A binder for this site on cytochrome b-c1 complex subunit 6-1, a mitochondrial protein of Arabidopsis thaliana, faces a mixed chemical problem. The target's helices display aromatic and aliphatic side chains among charges of both signs, so covering the oily parts also means taking water away from polar groups.

The target sequence is: MADDEVVDPKKYLEESCKPKCVKPLLEYQACVKRIQGDDSGHKHCTGQYFDYWQCIDKCVAPKLFAKLK

The starting design is a 94-residue minibinder: SKVKEILDKLREVALEVLKDPKVDVENEKEVLEALKKRVSEIDELKNVKVAAPGISPQQHGRRLARIFVYVPDEDGEEIGKIVYIEFNKDDLNN

Backbone model:
Amino acid sequence: MADDEVVDPKKYLEESCKPKCVKPLLEYQACVKRIQGDDSGHKHCTGQYFDYWQCIDKCVAPKLFAKLK
Amino acid sequence: SKVKEILDKLREVALEVLKDPKVDVENEKEVLEALKKRVSEIDELKNVKVAAPGISPQQHGRRLARIFVYVPDEDGEEIGKIVYIEFNKDDLNN
């Protein structure tokens, strides 16, 4: 089967950069756990999610832009 | 600056694409193609290259888009920028 399409370069680099960002990942996961039992529906972890991906992107951006040139 | 003006316009245009009910933000390939198409139709953005979007899962209507782009500087050199857009878009199907 011809399903080995080249992995998106961004996603490949994201996986390689994830080990550098364990602390913000744990903070996001902790936030998700904190709000799991909340019935109000007003709580969210968008800020922690942003912090995590910002950490990832500091590692990804210079590598990705170099590859896409 | 010209780069700032381009990025401000790009953010406006990208938000319009992301909020378009015909665009499925959970499909990154569809988002990328929609962004490329719309950007190519706008003279102010004609030299902007959209490289990759990333869209967060929804949490109570809130999403974060991460858009990697090349924009020309004053000398015409491409520089890489990441545009972050927080927006609302309801999930219509689970």

All structures and binding effects described here are predictions, and none has been measured.

The first variant has proline in place of Ser56, glutamate in place of Gln59 and phenylalanine in place of Tyr70. In a binder loop, Ser56 rests on target Tyr49 and Gln59 hydrogen-bonds to the target's Cys45 backbone. On the second strand, Tyr70 lies against target Phe65, Leu68 and Lys69 and bonds to the Phe65 backbone. The predicted effect is large and positive, and all three swaps carry forward. Pro56 meets target Trp53, while Glu59 keeps the Cys45 bond, adds bonds to target Thr46 and touches target Tyr28 and Tyr49. Phe70 keeps its neighbours without the hydroxyl. A better anchored loop may explain the gain, though no swap is tested alone.

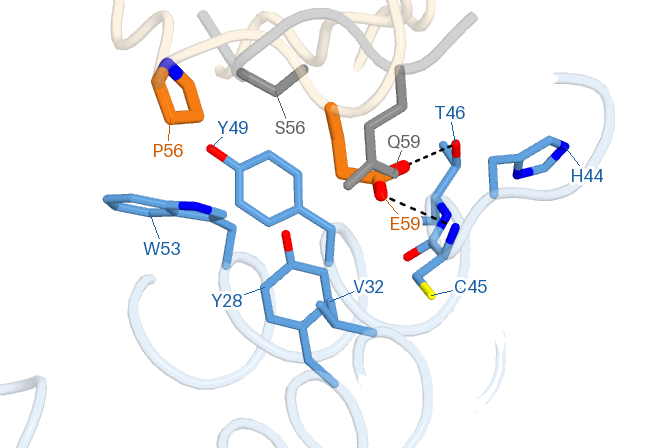
Glutamate in place of Gln59 and proline in place of Ser56, with old side chains gray, new ones orange, and target residues including Cys45, Thr46, Tyr49 and Trp53 blue. Each close-up shows one of several predicted models, with close polar atoms joined by dashes; a bond that most other predictions lack is treated as absent in the text.

The next variant puts tryptophan in place of Pro56, glutamate in place of Arg62 and lysine in place of Arg66. Pro56 touches target Trp53, and loop residue Arg62 touches target His44 and Thr46. Arg66, on the second strand, forms salt bridges with target Glu14 and Asp57 and also rests on Trp53. This combination underperforms greatly in silico. Trp56 reaches target Tyr49 and Trp53, but Glu62 makes little contact, and Lys66 keeps the bridges while losing Trp53. Arginine's flat guanidinium group may suit an aromatic neighbour better than lysine's amine does.

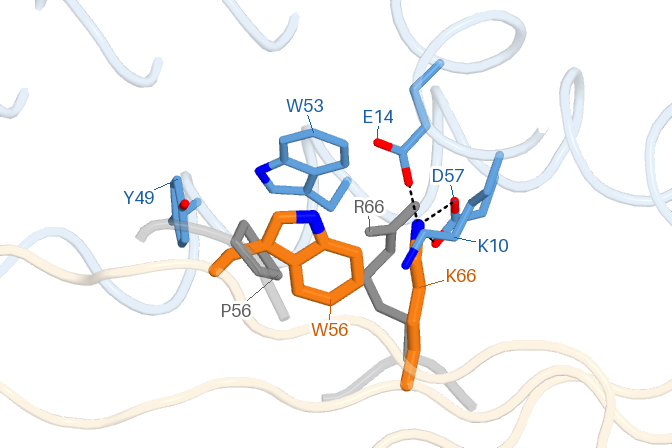
Lysine in place of Arg66 and tryptophan in place of Pro56, with target Glu14, Tyr49, Trp53 and Asp57.

Tyrosine in place of Gly54 comes with leucine in place of both Ile82 and Tyr84. Gly54, on the first strand, grazes target Lys10. On the third strand, Ile82 contacts target Asp57 and Ala61, while Tyr84 touches target Gln54 and hydrogen-bonds to Asp57. The predicted effect is strongly negative. The binder cannot be placed reliably on the target, so there are no contacts to explain why.

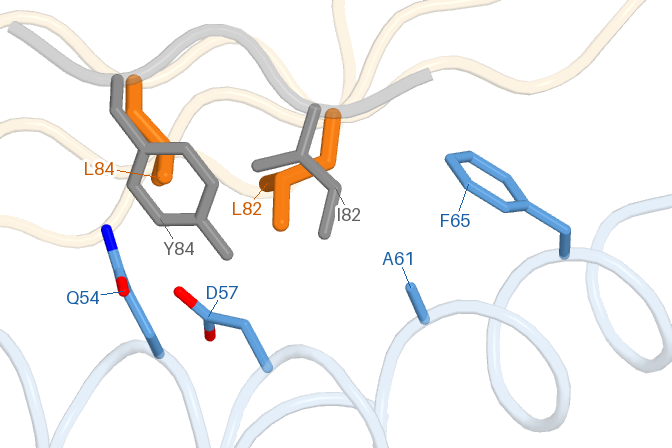
Leucine in place of Ile82 and Tyr84, with target Gln54, Asp57, Ala61 and Phe65.

Another variant has phenylalanine in place of Glu59, histidine in place of Arg62 and asparagine in place of Tyr84. The first two original residues meet target Thr46, and the third meets target Asp57. These swaps are predicted to destabilize the complex. Phe59 covers the same area and reaches target Val32 but makes no hydrogen bonds, while His62 and Asn84 scarcely reach their partners. The lost polar bonds are a plausible cause.

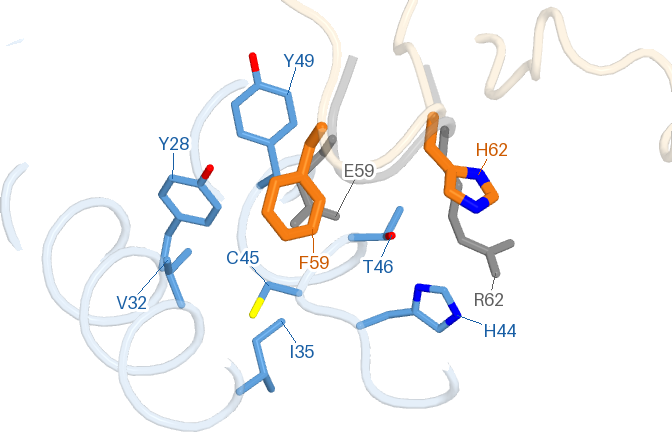
Phenylalanine in place of Glu59 and histidine in place of Arg62, with target Val32, His44, Cys45 and Thr46.

Threonine in place of Pro53 is paired with glutamine in place of His60. Pro53, on the first strand, brushes target Lys10, and loop residue His60 leans on target His44. The predicted effect is about neutral, and neither swap is kept. Gln60 gains a bond to the target's Cys45 backbone as binder Glu59 loses one, perhaps an even trade.

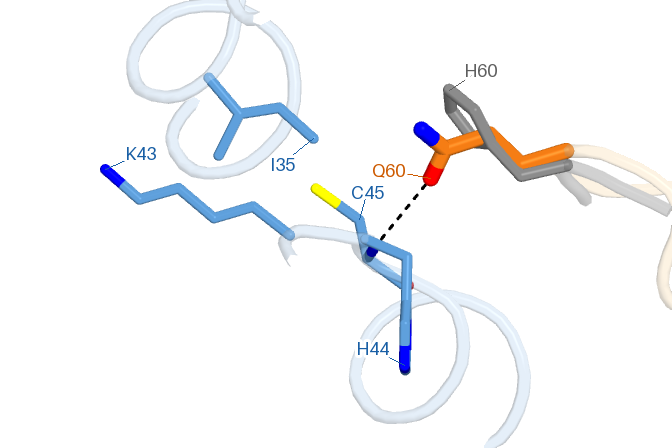
Glutamine in place of His60, with target Lys43, His44 and Cys45.

Aspartate in place of Glu26, arginine in place of Lys49 and lysine in place of Glu77 alter a loop, the first strand and the third strand, all at positions without lasting target contact. The variant slightly outperforms the best design so far in silico and succeeds it. Only Arg49 approaches the target, skimming its Leu68 and Lys69, so the contacts do little to explain the small gain.

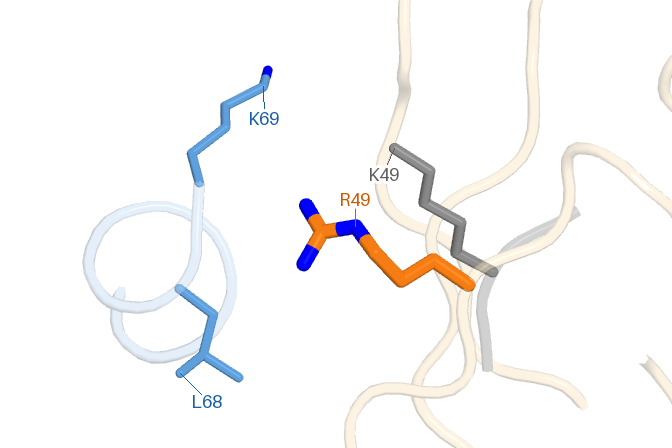
Arginine in place of Lys49, with target Leu68 and Lys69.

On that background come asparagine in place of His60, tryptophan in place of Ile82 and valine in place of Glu86. His60 touches target His44, Ile82 touches target Asp57, Ala61 and Phe65, and third-strand Glu86 touches target Phe50. The predicted effect is slightly negative. Asn60 and Trp82 bond to the target backbone at Lys43 and Asp57, respectively. However, Trp82 trades Ala61 and Phe65 for target Leu64, and Val86 leaves Phe50. The lost packing may just outweigh the gains.

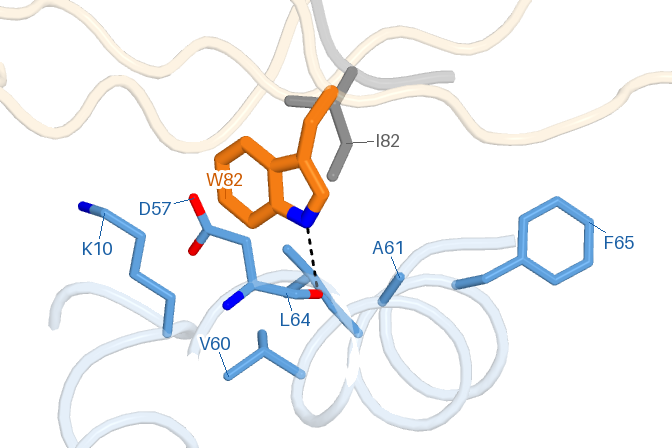
Tryptophan in place of Ile82, with target Asp57, Ala61, Leu64 and Phe65.

Asparagine in place of His60 recurs, now with glycine in place of Phe70 and isoleucine in place of Val83. His60 adjoins target His44, Phe70 covers target Phe65, Leu68 and Lys69, and third-strand Val83 has no regular partner. The variant is predicted to destabilize the complex greatly. None of the new residues holds a target contact, and binder Glu59 loses several. Stripping the ring from a hydrophobic patch is a likely contributor, as is glycine's tendency to loosen strands.

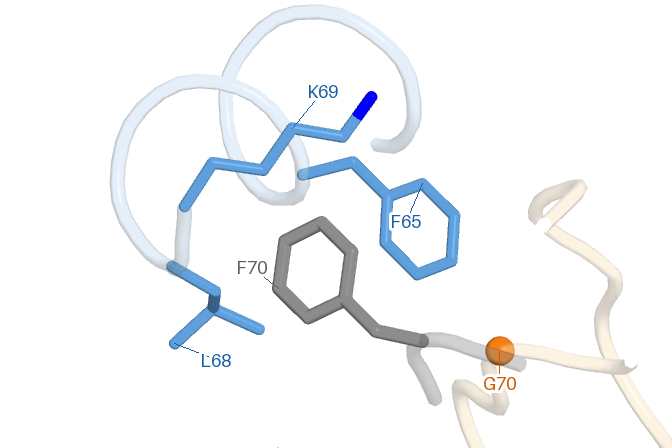
Glycine in place of Phe70, with target Phe65, Leu68 and Lys69.

A related variant has lysine in place of Asp8, asparagine in place of His60 and proline in place of Phe70. Asp8, on the binder's first helix, does not engage the target, while the other two have the contacts just described. It underperforms in silico. Asn60 stays on target His44, but Pro70 retains only target Phe65. Proline probably covers too little of the patch, and it lacks the backbone NH used in strand pairing.

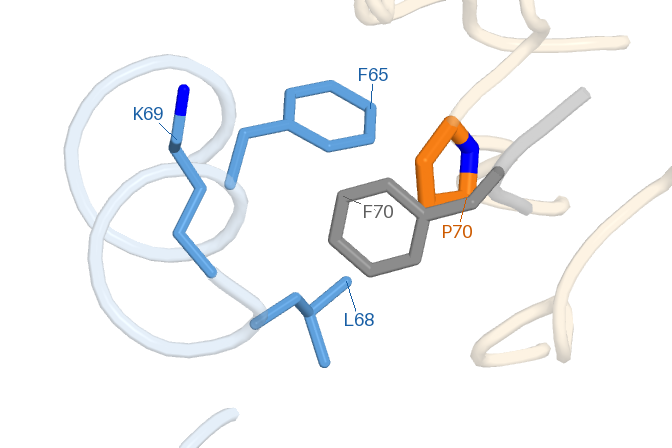
Proline in place of Phe70, with target Phe65, Leu68 and Lys69.

Next are valine in place of Pro53, lysine in place of Pro56 and histidine in place of Glu86. Pro53 grazes target Lys10, Pro56 sits on target Tyr49 and Trp53, and Glu86 meets target Phe50. Predicted binding is essentially unchanged, and the swaps are dropped. Lys56 keeps both aromatic contacts and forms a salt bridge with target Glu14, while His86 adds target Thr46. Binder Glu59 loses a bond to Thr46, which may offset these additions.

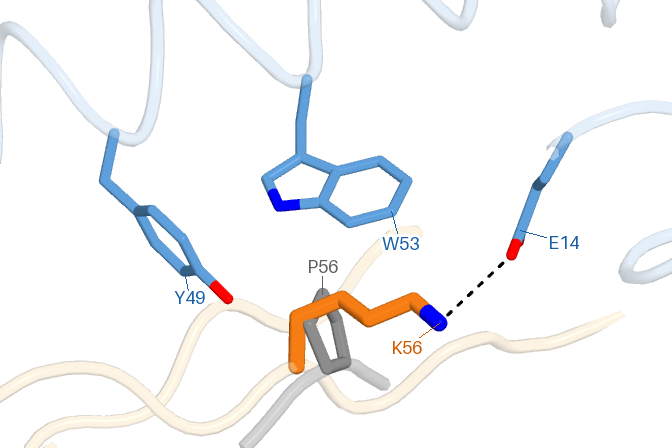
Lysine in place of Pro56, with target Glu14, Tyr49 and Trp53.

Glutamate in place of Pro56 accompanies valine in place of Glu59 and lysine in place of Glu78. Pro56 rests on the same aromatic pair, Glu59 bonds to target Cys45 and Thr46, and third-strand Glu78 brushes target Lys69. Here the predicted effect is negative. Glu56 keeps the packing but lies near target Glu14, Val59 touches only target Val32, and Lys78 finds no partner. Charge repulsion and lost hydrogen bonds could both contribute.

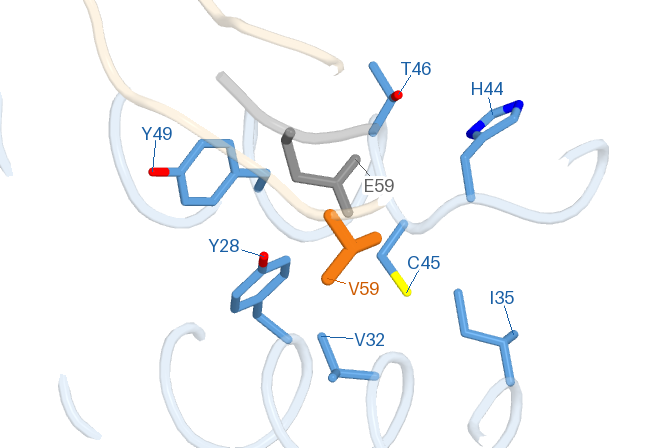
Valine in place of Glu59, with target Tyr28, Val32, Cys45 and Thr46.

Valine in place of Pro53 returns alongside proline in place of Leu92. Pro53 only skims target Lys10, and Leu92, in a loop near the binder's end, has no persistent target contact. The pair is predicted to stabilize the complex, and both swaps join the best design so far. Contacts at these positions stay the same, although the backbone of binder Glu59 gains a bond to target Thr46. An indirect effect on the binder's shape is possible, but the local contacts offer no explanation.

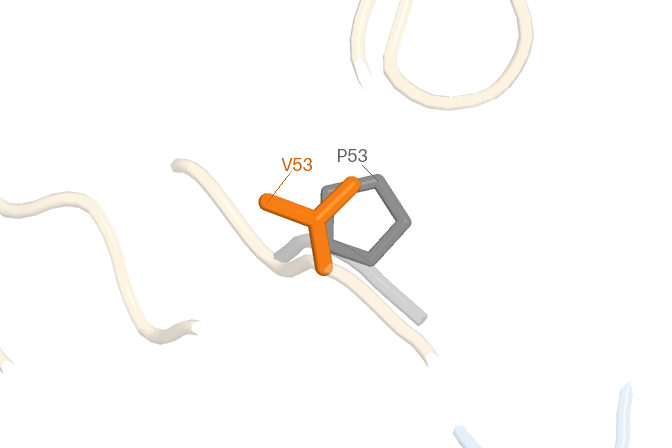
Valine in place of Pro53, with no target residue near enough to be drawn.

The following variant has tyrosine in place of both Pro56 and Glu78, and phenylalanine in place of the binder's Leu64. Pro56 touches target Tyr49 and Trp53, the Glu78 backbone now bonds to target Lys69, and second-strand Leu64 rests on target Phe50. It performs about equally in silico and is not kept. Tyr56 bonds to target Glu14, and Phe64 spans target Tyr49, Phe50 and Trp53. Contacts lost by binder Tyr78 and Glu59 may cancel any benefit.

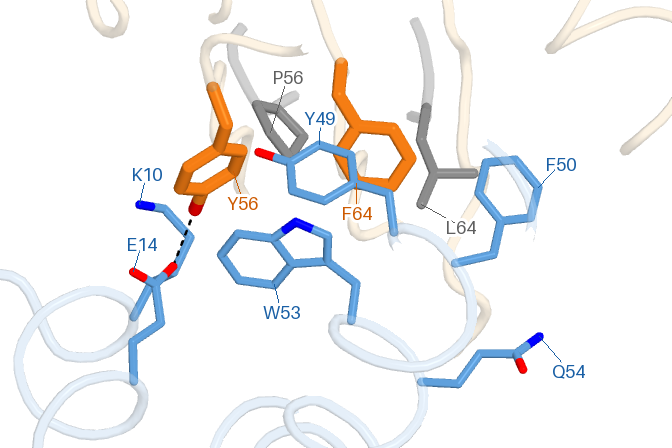
Tyrosine in place of Pro56 and phenylalanine in place of binder Leu64, with target Glu14, Tyr49, Phe50 and Trp53.

Lysine in place of Arg63 is combined with proline in place of both Gly80 and Glu86. Among these strand residues, Arg63 grazes target Phe50, Gly80 grazes target Phe65, and Glu86 lies against Phe50. Predicted stability hardly moves, and the best design so far stands. Pro80 settles against Phe65 while Lys63 and Pro86 leave Phe50, possibly a balanced exchange.

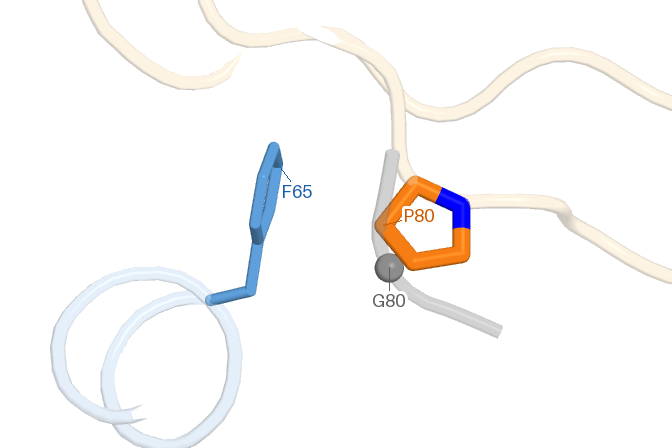
Proline in place of Gly80, with target Phe65.

Isoleucine in place of both Ala51 and Val69 enlarges two strand residues that lightly touch target Leu68 and Phe65, respectively. The predicted effect is roughly nil, and neither is retained. Ile51 contacts both target residues, Ile69 remains marginal, and binder Glu78 loses its bond to target Lys69. Extra bulk beside this patch seems to add little.

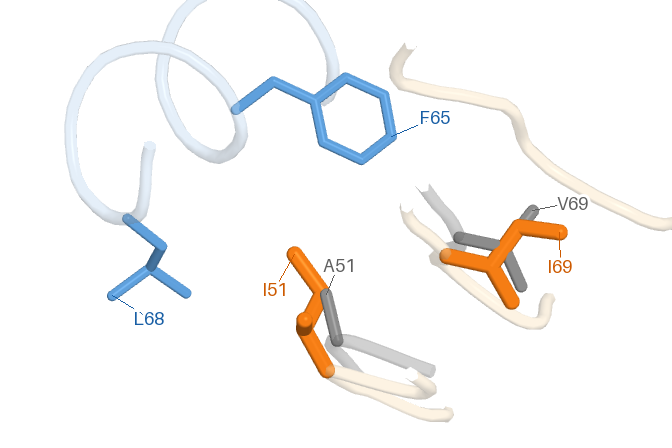
Isoleucine in place of Ala51 and Val69, with target Phe65 and Leu68.

A further variant has glutamine in place of Glu28, isoleucine in place of binder Leu64 and tryptophan in place of Phe70. Glu28, on the second helix, forms a salt bridge with target Lys10, Leu64 touches target Phe50, and Phe70 covers target Phe65, Leu68 and Lys69. In silico, it underperforms the best design so far. Gln28 bonds to target Asp8 instead, Ile64 adds target Tyr49, and Trp70 loses Leu68. The missing salt bridge or a poorer fit of the larger ring may be responsible.

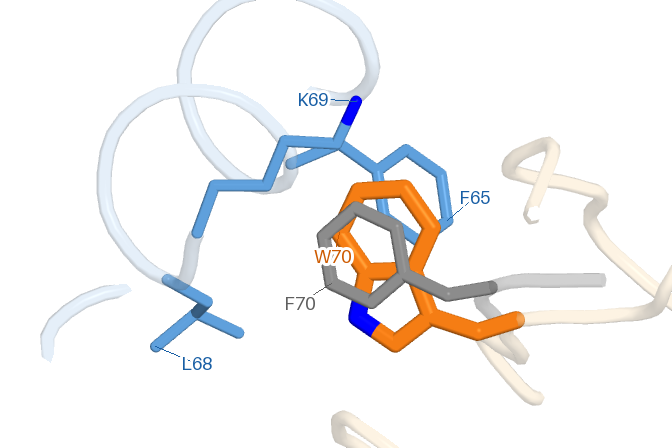
Tryptophan in place of Phe70, with target Phe65, Leu68 and Lys69.

The best design overall carries Asp26, Arg49, Val53, Pro56, Glu59, Phe70, Lys77 and Pro92, and it outperforms the starting design in silico by a wide margin.

Its sequence is: SKVKEILDKLREVALEVLKDPKVDVDNEKEVLEALKKRVSEIDELKNVRVAAVGIPPQEHGRRLARIFVFVPDEDGKEIGKIVYIEFNKDDPNN

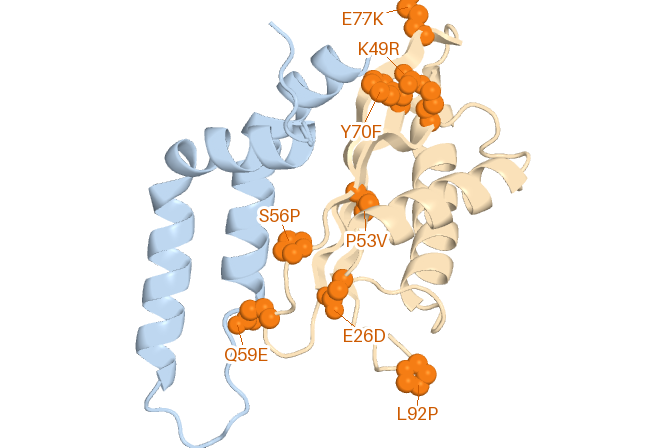
The whole final complex, with the target pale blue, the binder pale orange and side chains that differ from the start as orange spheres.

Taken together, the predictions favor a binder that joins hydrophobic strands to a hydrogen-bonding loop, with the caveat that every swap is tested in company. Binder Phe68, never varied, covers target Val60, Ala61, Leu64 and Phe65. Beside it, position 70 appears to want a phenylalanine-sized ring that reaches target Phe65 and Leu68. In the binder's loop, the predictions favor glutamate at 59, facing target Cys45 and Thr46, and a residue at 56 that rests on target Trp53, where proline, lysine and tyrosine all seem acceptable.

The modelled interface also pairs the target's charges, with binder Arg66 bridging target Glu14 and Asp57, binder Tyr84 bonding to the same aspartate, and binder Glu28 meeting target Lys10. The binder's Arg62, Leu64 and Ile82 supply the surrounding packing. The predictions argue against nonpolar residues at binder position 59, a negative charge at 56, and glycine, proline or tryptophan at 70. They also counsel caution in shortening the binder's Arg62, Arg66 or Tyr84, and show little reward for new contacts that come at the expense of existing ones.